Mutational analysis of a minibinder against a Parabacteroides RelE/ParE family toxin

The target is a type II toxin-antitoxin system RelE/ParE family toxin from Parabacteroides.

Target sequence: MNLIWHPLALDDLAQIIGYCRHNFGMQTAKRVRTKYRSDINLLKTQPYLGFVEPLLKDVGSLEYHSLIIDCTKVIYTIHPEYVYIHILWNCRRQPERLCSEIENRTFVSL

Starting minibinder sequence: MKKEIIKKRLVNKYKHIWFYYSQYRDGEKLMELFKIIQKDADKYGVDVSEILKALQEEYRYEQ

This is the structural model for those sequences.
Amino acid sequence: MNLIWHPLALDDLAQIIGYCRHNFGMQTAKRVRTKYRSDINLLKTQPYLGFVEPLLKDVGSLEYHSLIIDCTKVIYTIHPEYVYIHILWNCRRQPERLCSEIENRTFVSL
Amino acid sequence: MKKEIIKKRLVNKYKHIWFYYSQYRDGEKLMELFKIIQKDADKYGVDVSEILKALQEEYRYEQ
């Protein structure tokens, strides 16, 4: 099963890695990048690894799942032939904003 | 025959620990637990993704 990334989710990941490089240095940033890539890539074969996200239970017609890596929620949906990554959400942000952020992001079904 | 029975046994074996870490959103412990479940499922030729799906369905029901 393939992973498809919303363009803003790719930006989310780049910001997480960049924050780590800036605040904790290159070695920490490399370790974080490897961990995120490894854990997210598991969704290719293990799409149910992340639990159903209760904060998004009633958002649209999609069932959103959440895989937690450190302080980040990887919000994704499961489709017949792919997993779609919508947002990498910082858990320190106000949780009530997650619904509006998802609704503001355009989803393109493949 | 036996894969459905084995799947059910594995779900029951891990569901309480899975629910505990899921309740507290402990992603690191859930990842460690996933690796343990995968190793156990591989021993019996059961697809770990089916076990995870069943655990997720039971967790949603228990909330």

None of these binders has been made or assayed, so all structures and binding effects are computed predictions.

In round 1, the binder mutations p.Arg25Phe and p.Phe34Leu together rank lower than the starting design. Originally, binder loop residue Arg25 lies against target Phe51, Pro54 and Ile68, while Phe34 in binder helix 2 covers target Leu42, Gln46 and Leu49. The variant cannot be placed reliably, so its contacts are unknown.

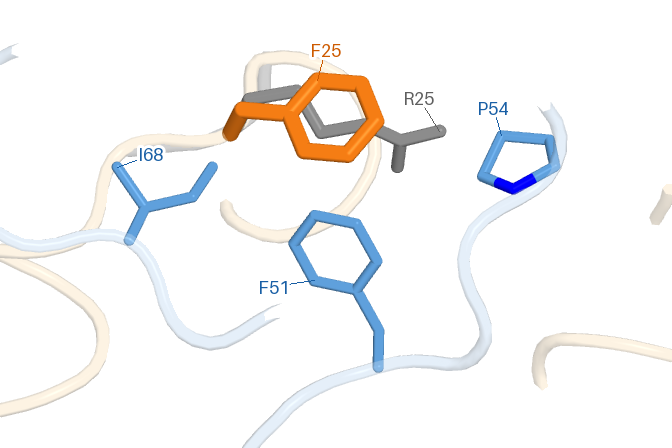
Binder p.Arg25Phe is overlaid on the earlier pose near target Phe51, Pro54 and Ile68, with the old side chain gray, the new one orange and target residues blue. Here and below, any dashes link polar atoms that lie close in one sampled model; the description keeps to bonds found in a majority of the models.

Round 2 pairs p.Lys53Thr with p.Arg60His and is predicted to weaken binding. In binder helix 3, Lys53 rests on target Tyr48 and Arg60 forms a salt bridge with target Glu63. No dependable complex emerges, but threonine has less reach than lysine, and a mostly neutral histidine is probably a poor partner for glutamate.

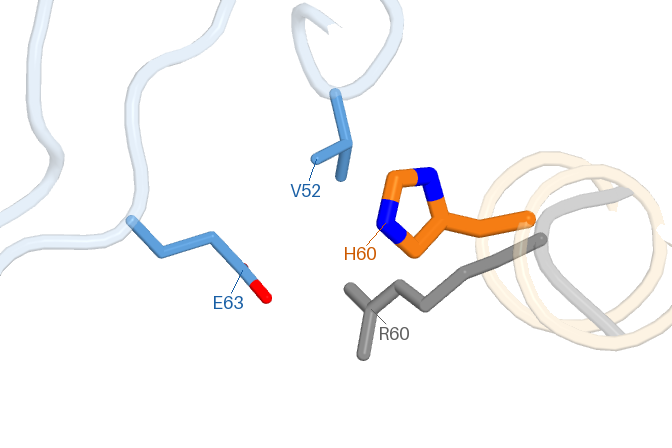
Binder p.Arg60His is overlaid on the earlier pose near target Val52 and Glu63.

Round 3, with p.Gln38Asn and p.Lys53Arg, comes out behind in the prediction. Binder Gln38 in helix 2 only grazes target Gln46, and arginine preserves the charge of the lysine beside target Tyr48. The new arrangement is uncertain, and the old contacts do not explain the loss.

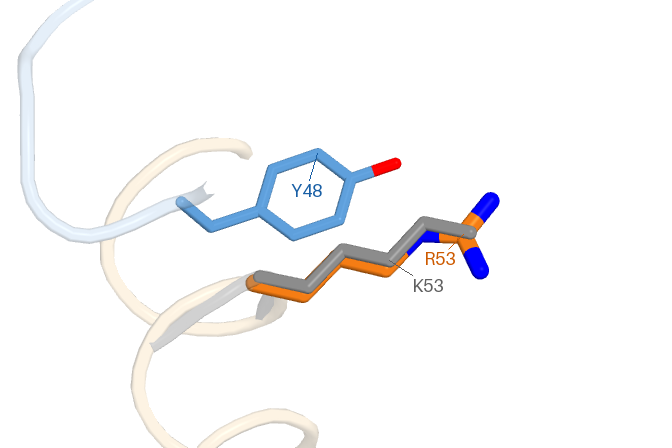
Binder p.Lys53Arg is shown with target Tyr48.

In round 4, p.Arg25Tyr and p.Met31Arg give a poorer predicted binder. Met31 in binder helix 2 sits against target Asp39, Leu42 and Leu49. Arginine might suit the aspartate but not the leucines, although an unresolved binding mode and the accompanying loop mutation leave the cause open.

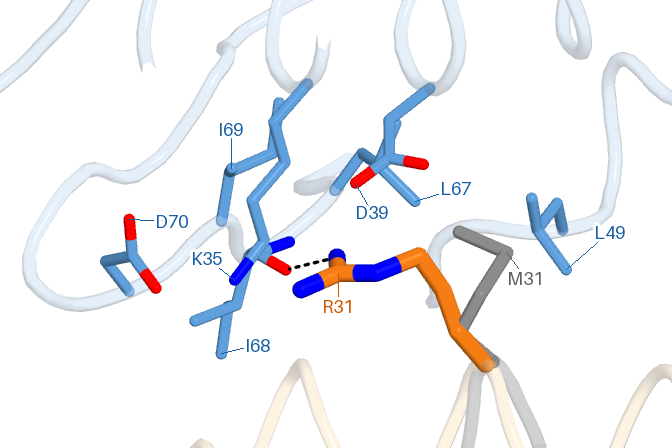
Binder p.Met31Arg is shown with target residues including Asp39, Leu49 and Asp70.

Round 5 introduces p.Gln38Val alone, which ranks lower. The glutamine's marginal contact with target Gln46 hardly accounts for this, and the variant has no trustworthy placement. One possibility is that valine, which branches close to the backbone, destabilizes binder helix 2.

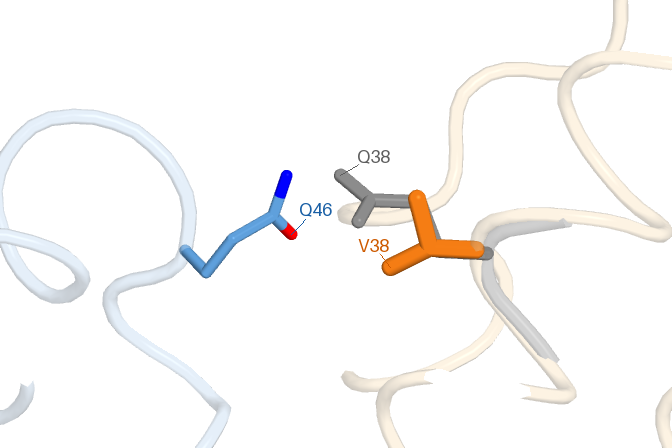
Binder p.Gln38Val is overlaid on the earlier pose near target Gln46.

In round 6, p.Gln56Arg is predicted to diminish binding. Gln56 in binder helix 3 hydrogen bonds to the backbone of target Tyr48, Gly50 and Val52 and leans on target Tyr48 and Phe51. Arginine's contacts are undetermined, but it is longer and cannot both donate and accept hydrogen bonds as an amide does, which plausibly disrupts this network.

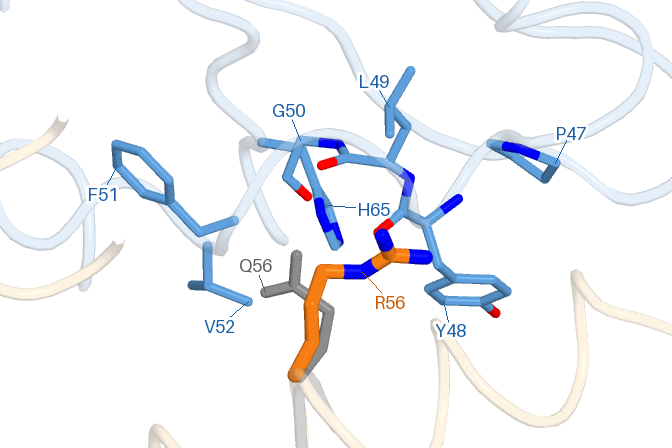
Binder p.Gln56Arg is overlaid on the earlier pose near target Tyr48, Gly50 and Val52.

Round 7, p.Met31Val, comes out behind in the prediction. The model leaves the variant's position unsettled. A short, branched valine may fail to span the surface of target Asp39, Leu42 and Leu49 that the flexible methionine reaches.

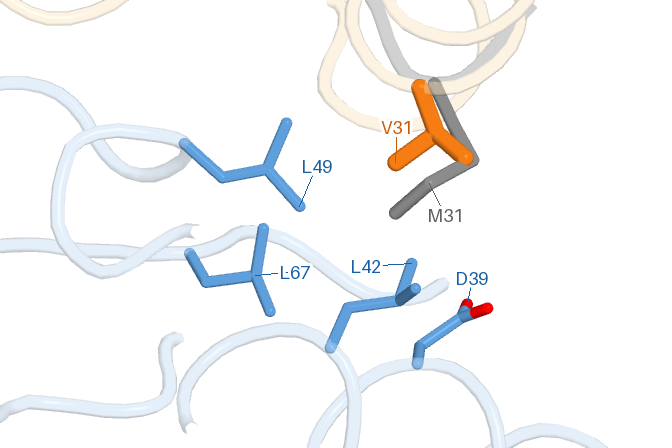
Binder p.Met31Val is overlaid on the earlier pose near target Asp39, Leu42 and Leu49.

Round 8 applies p.Phe34Leu by itself and ranks lower, so this mutation is unfavorable even without its partner from round 1. No reliable complex is obtained. Leucine remains hydrophobic, which suggests that target Leu42, Gln46 and Leu49 are better covered by a broad ring.

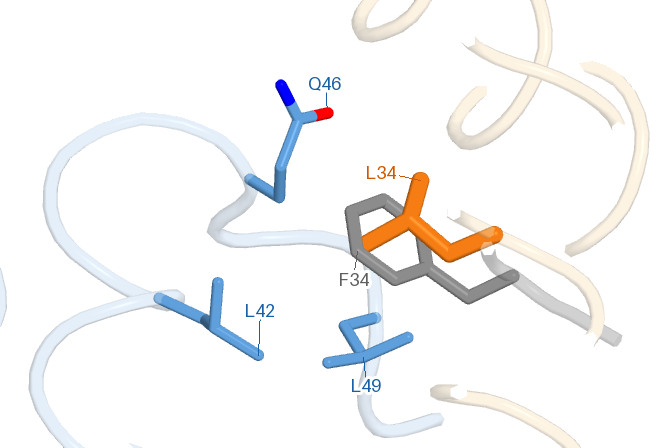
Binder p.Phe34Leu is shown with target Leu42, Gln46 and Leu49.

In round 9, p.Ser49Met and p.Leu52Ile are predicted to weaken binding. In binder helix 3, Ser49 makes a backbone hydrogen bond to target Gln46, and Leu52 nestles among target Gln46, Tyr48 and Leu49. Added bulk or altered branching could spoil this fit, but the new geometry is too uncertain to tell.

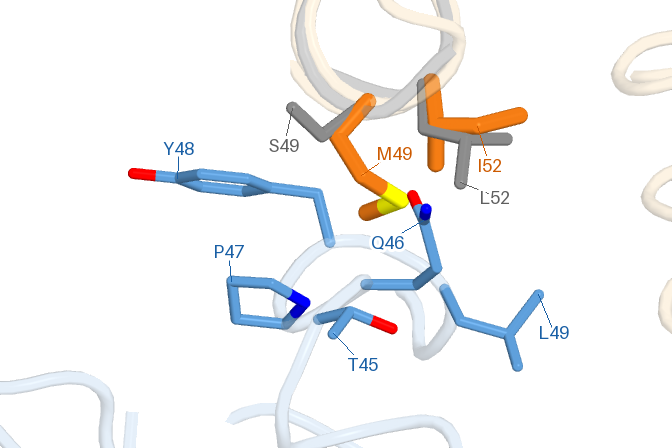
Binder p.Ser49Met and p.Leu52Ile are overlaid on the earlier pose near target Gln46, Tyr48 and Leu49.

Round 10 combines p.Leu52Gln and p.Arg60Lys, yielding a poorer predicted binder with no well-defined orientation. Glutamine would bring a polar group against target Tyr48 and Leu49, while lysine keeps the charge facing target Glu63 with less reach. Either could contribute.

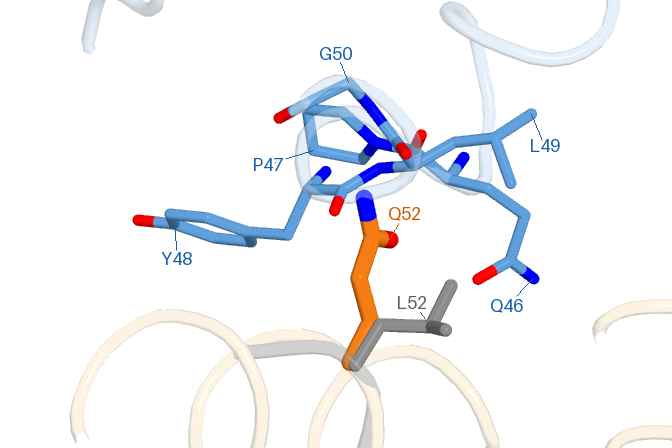
Binder p.Leu52Gln is overlaid on the earlier pose near target Gln46, Tyr48 and Leu49.

In round 11, p.Asp47Ser ranks lower. Binder Asp47 lies in a loop and has no persistent contact with the target, and the variant is not positioned convincingly. The contacts therefore offer no explanation.

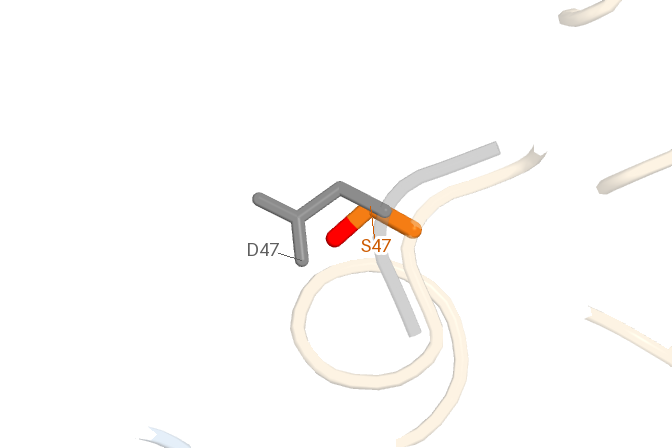
Binder p.Asp47Ser is shown with no target residue near enough to draw.

Round 12, with p.Phe34Met and p.Leu52Arg, is predicted to diminish binding. Both original side chains touch target Gln46 and Leu49, and removing a ring while adding a charge probably suits this patch poorly, though the new contacts cannot be assigned. The starting sequence remains the best design so far.

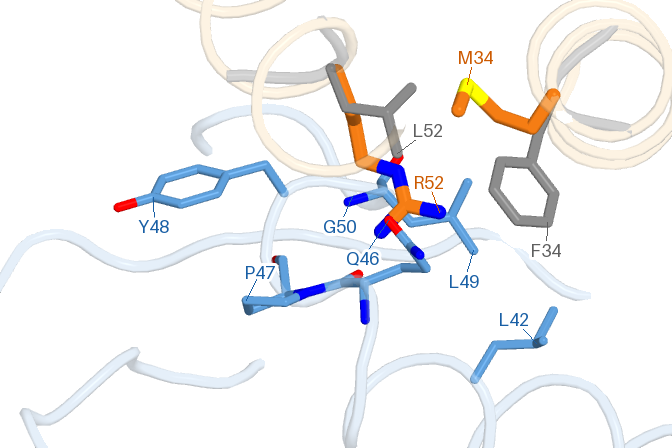
Binder p.Leu52Arg and p.Phe34Met are overlaid on the earlier pose near target Leu42, Gln46, Tyr48 and Leu49.

In round 13, p.Ser49Asp and p.Gln56Asn are predicted to boost binding greatly. Binder Asp49 trades the serine's backbone hydrogen bond to target Gln46 for packing against target Gln46, Pro47 and Tyr48 and a hydrogen bond to the Tyr48 backbone. Binder Asn56 keeps the bonds to the backbone of target Tyr48, Gly50 and Val52, and now lies against target Phe51, Val52 and His65. Elsewhere, binder Arg25 gains a salt bridge with target Glu53 and leaves target Ile68, while binder Met31 loses target Leu49.

Short polar side chains may let helix 3 settle more closely on this target loop, although neither mutation can be credited separately. Both are carried forward.

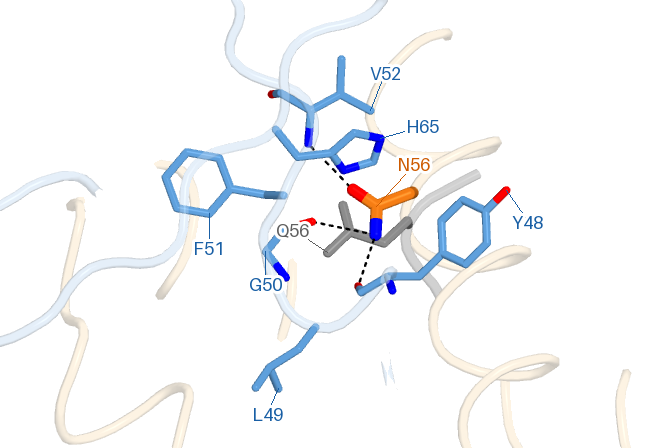
Binder p.Gln56Asn is shown with target Tyr48, Gly50, Phe51, Val52 and His65.

Round 14 adds p.Glu28Ile and p.Phe34Tyr and ranks far lower than the best design so far. Glu28 in binder helix 2 forms a salt bridge with target Lys35, despite sitting near the like-charged target Asp70, whereas isoleucine makes no lasting contact. Binder Tyr34 retains the phenylalanine's contacts with target Gln46 and Leu49, and binder Arg25 regains target Ile68. The lost salt bridge or a poorly accommodated hydroxyl could be responsible, and neither mutation is kept.

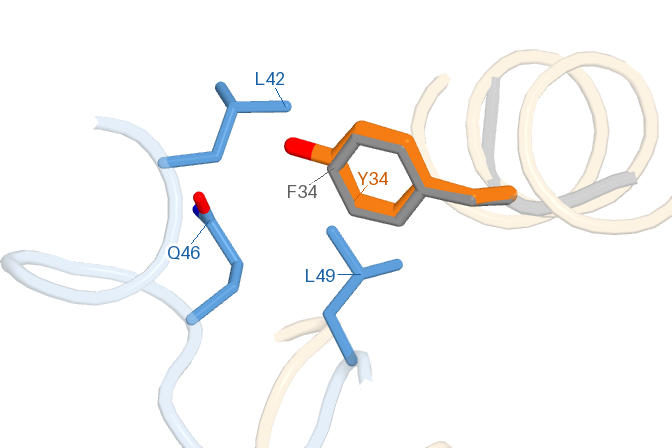
Binder p.Phe34Tyr is shown with target Leu42, Gln46 and Leu49.

In round 15, p.Tyr59Trp comes out far ahead in the prediction. Tyr59 in binder helix 3 touches only target Phe51. Tryptophan extends across target Phe51, Val52 and Pro54 and hydrogen bonds to the Val52 backbone, while binder Arg25 gives up its contact with target Pro54. The indole offers both a wider nonpolar face and a hydrogen bond donor, which likely explains the gain. This variant becomes the best design so far.

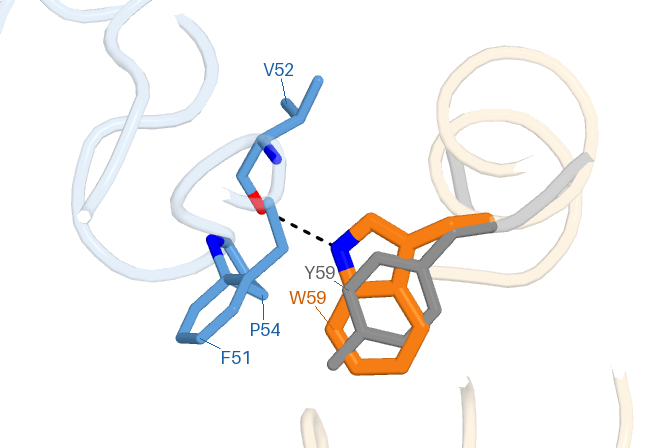
Binder p.Tyr59Trp is shown with target Phe51, Val52 and Pro54.

Round 16, with p.Arg25Asn and p.Phe34Arg, produces a much poorer predicted binder that cannot be located on the target with any certainty. Asparagine cannot reproduce the salt bridge from binder Arg25 to target Glu53 and may cover less of target Phe51. At binder position 34, a charge replaces the ring beside target Gln46 and Leu49. The effects cannot be separated, and both mutations are dropped.

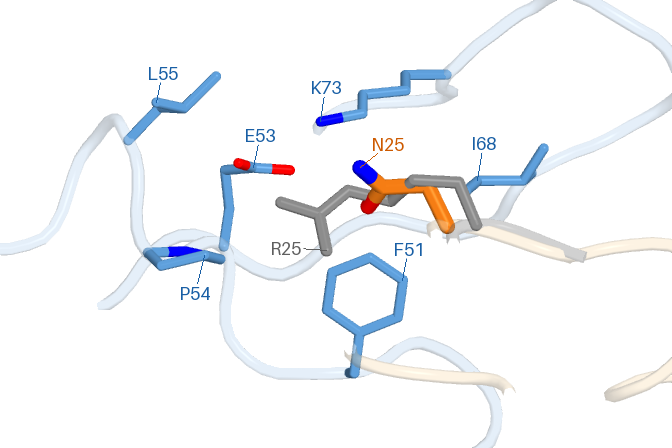
Binder p.Arg25Asn is shown with target Phe51, Glu53 and Lys73.

In round 17, p.Arg25Glu and p.Val48Thr are predicted to strengthen binding. Binder Arg25 pairs with target Glu53 but lies near the positive target Lys73. Glutamate reverses this arrangement, bridging to the lysine while sitting near the acid, and still touches target Phe51. In binder helix 3, Val48 rests against target Gln46, which threonine only brushes. That target glutamine also gains a backbone hydrogen bond from binder Asp49 and loses contact with binder Leu52. Target Lys73 may be the more useful charge partner, but neither mutation is tested alone. Both are carried forward.

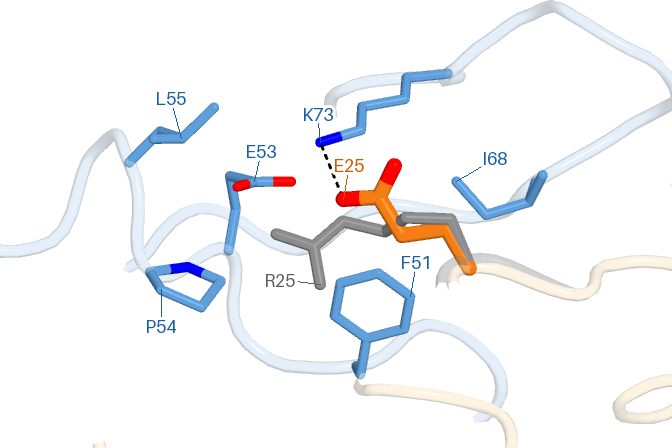
Binder p.Arg25Glu is shown with target Phe51, Glu53 and Lys73.

Round 18, p.Asn56Leu, ranks far lower and is not retained. Leucine touches target Tyr48 and Phe51 but loses the asparagine's hydrogen bonds to the backbone of target Tyr48, Gly50 and Val52. Binder Trp18, Ser22 and Trp59 all lose target Phe51, although binder Glu25 picks up target Ile68. Since leucine and asparagine are similar in size, the amide's bonds appear to hold the surrounding interface in register.

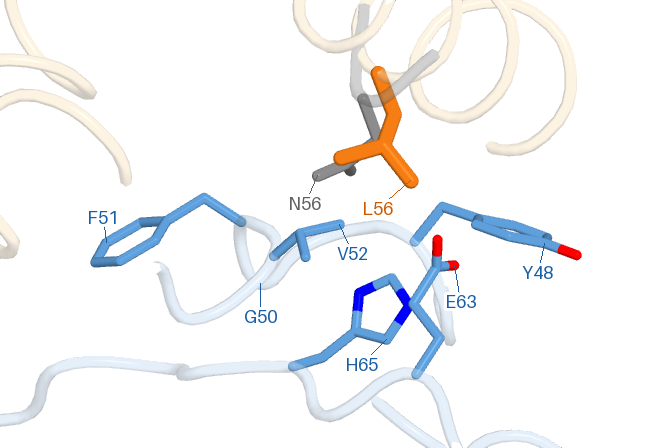
Binder p.Asn56Leu is shown with target Tyr48, Gly50, Phe51 and Val52.

The best design overall is that of round 17, carrying p.Arg25Glu, p.Val48Thr, p.Ser49Asp, p.Gln56Asn and p.Tyr59Trp. It ranks far higher than the starting design, and its interface is predicted with confidence.

Final minibinder sequence: MKKEIIKKRLVNKYKHIWFYYSQYEDGEKLMELFKIIQKDADKYGVDTDEILKALNEEWRYEQ

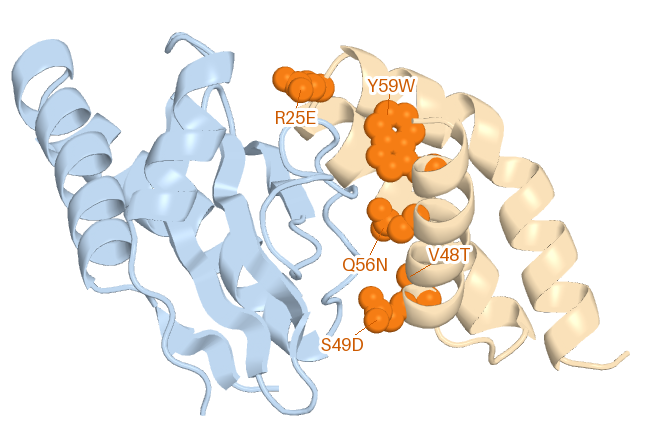
The whole final complex is shown with the target pale blue, the binder pale orange and the side chains that differ from the start as orange spheres.

The predictions favor a binder that engages both the backbone and the side chains of the target loop from Gln46 to Pro54, chiefly through helix 3. Binder position 56 is best served by an amide, with asparagine favored in combination with aspartate at 49, each bonding to the target backbone. Tryptophan at binder position 59 gives the clearest individual gain and joins binder Trp18, Ser22, Glu25, Leu30 and Asn56 around target Phe51.

Around this core, the predictions favor keeping a long, flexible methionine at binder position 31 against target Asp39 and Leu42, and a phenyl ring at 34 against target Gln46 and Leu49. Support for the other positions comes only from paired mutations: binder Leu52 and Lys53 on target Tyr48, an acid at binder position 25 facing target Lys73, and binder Arg60 facing target Glu63. The predictions argue against leucine or arginine at binder position 56, valine at 31 or 38, leucine at 34, serine at 47 and, less certainly, polar or charged replacements for the hydrophobic residues at 31, 34 and 52.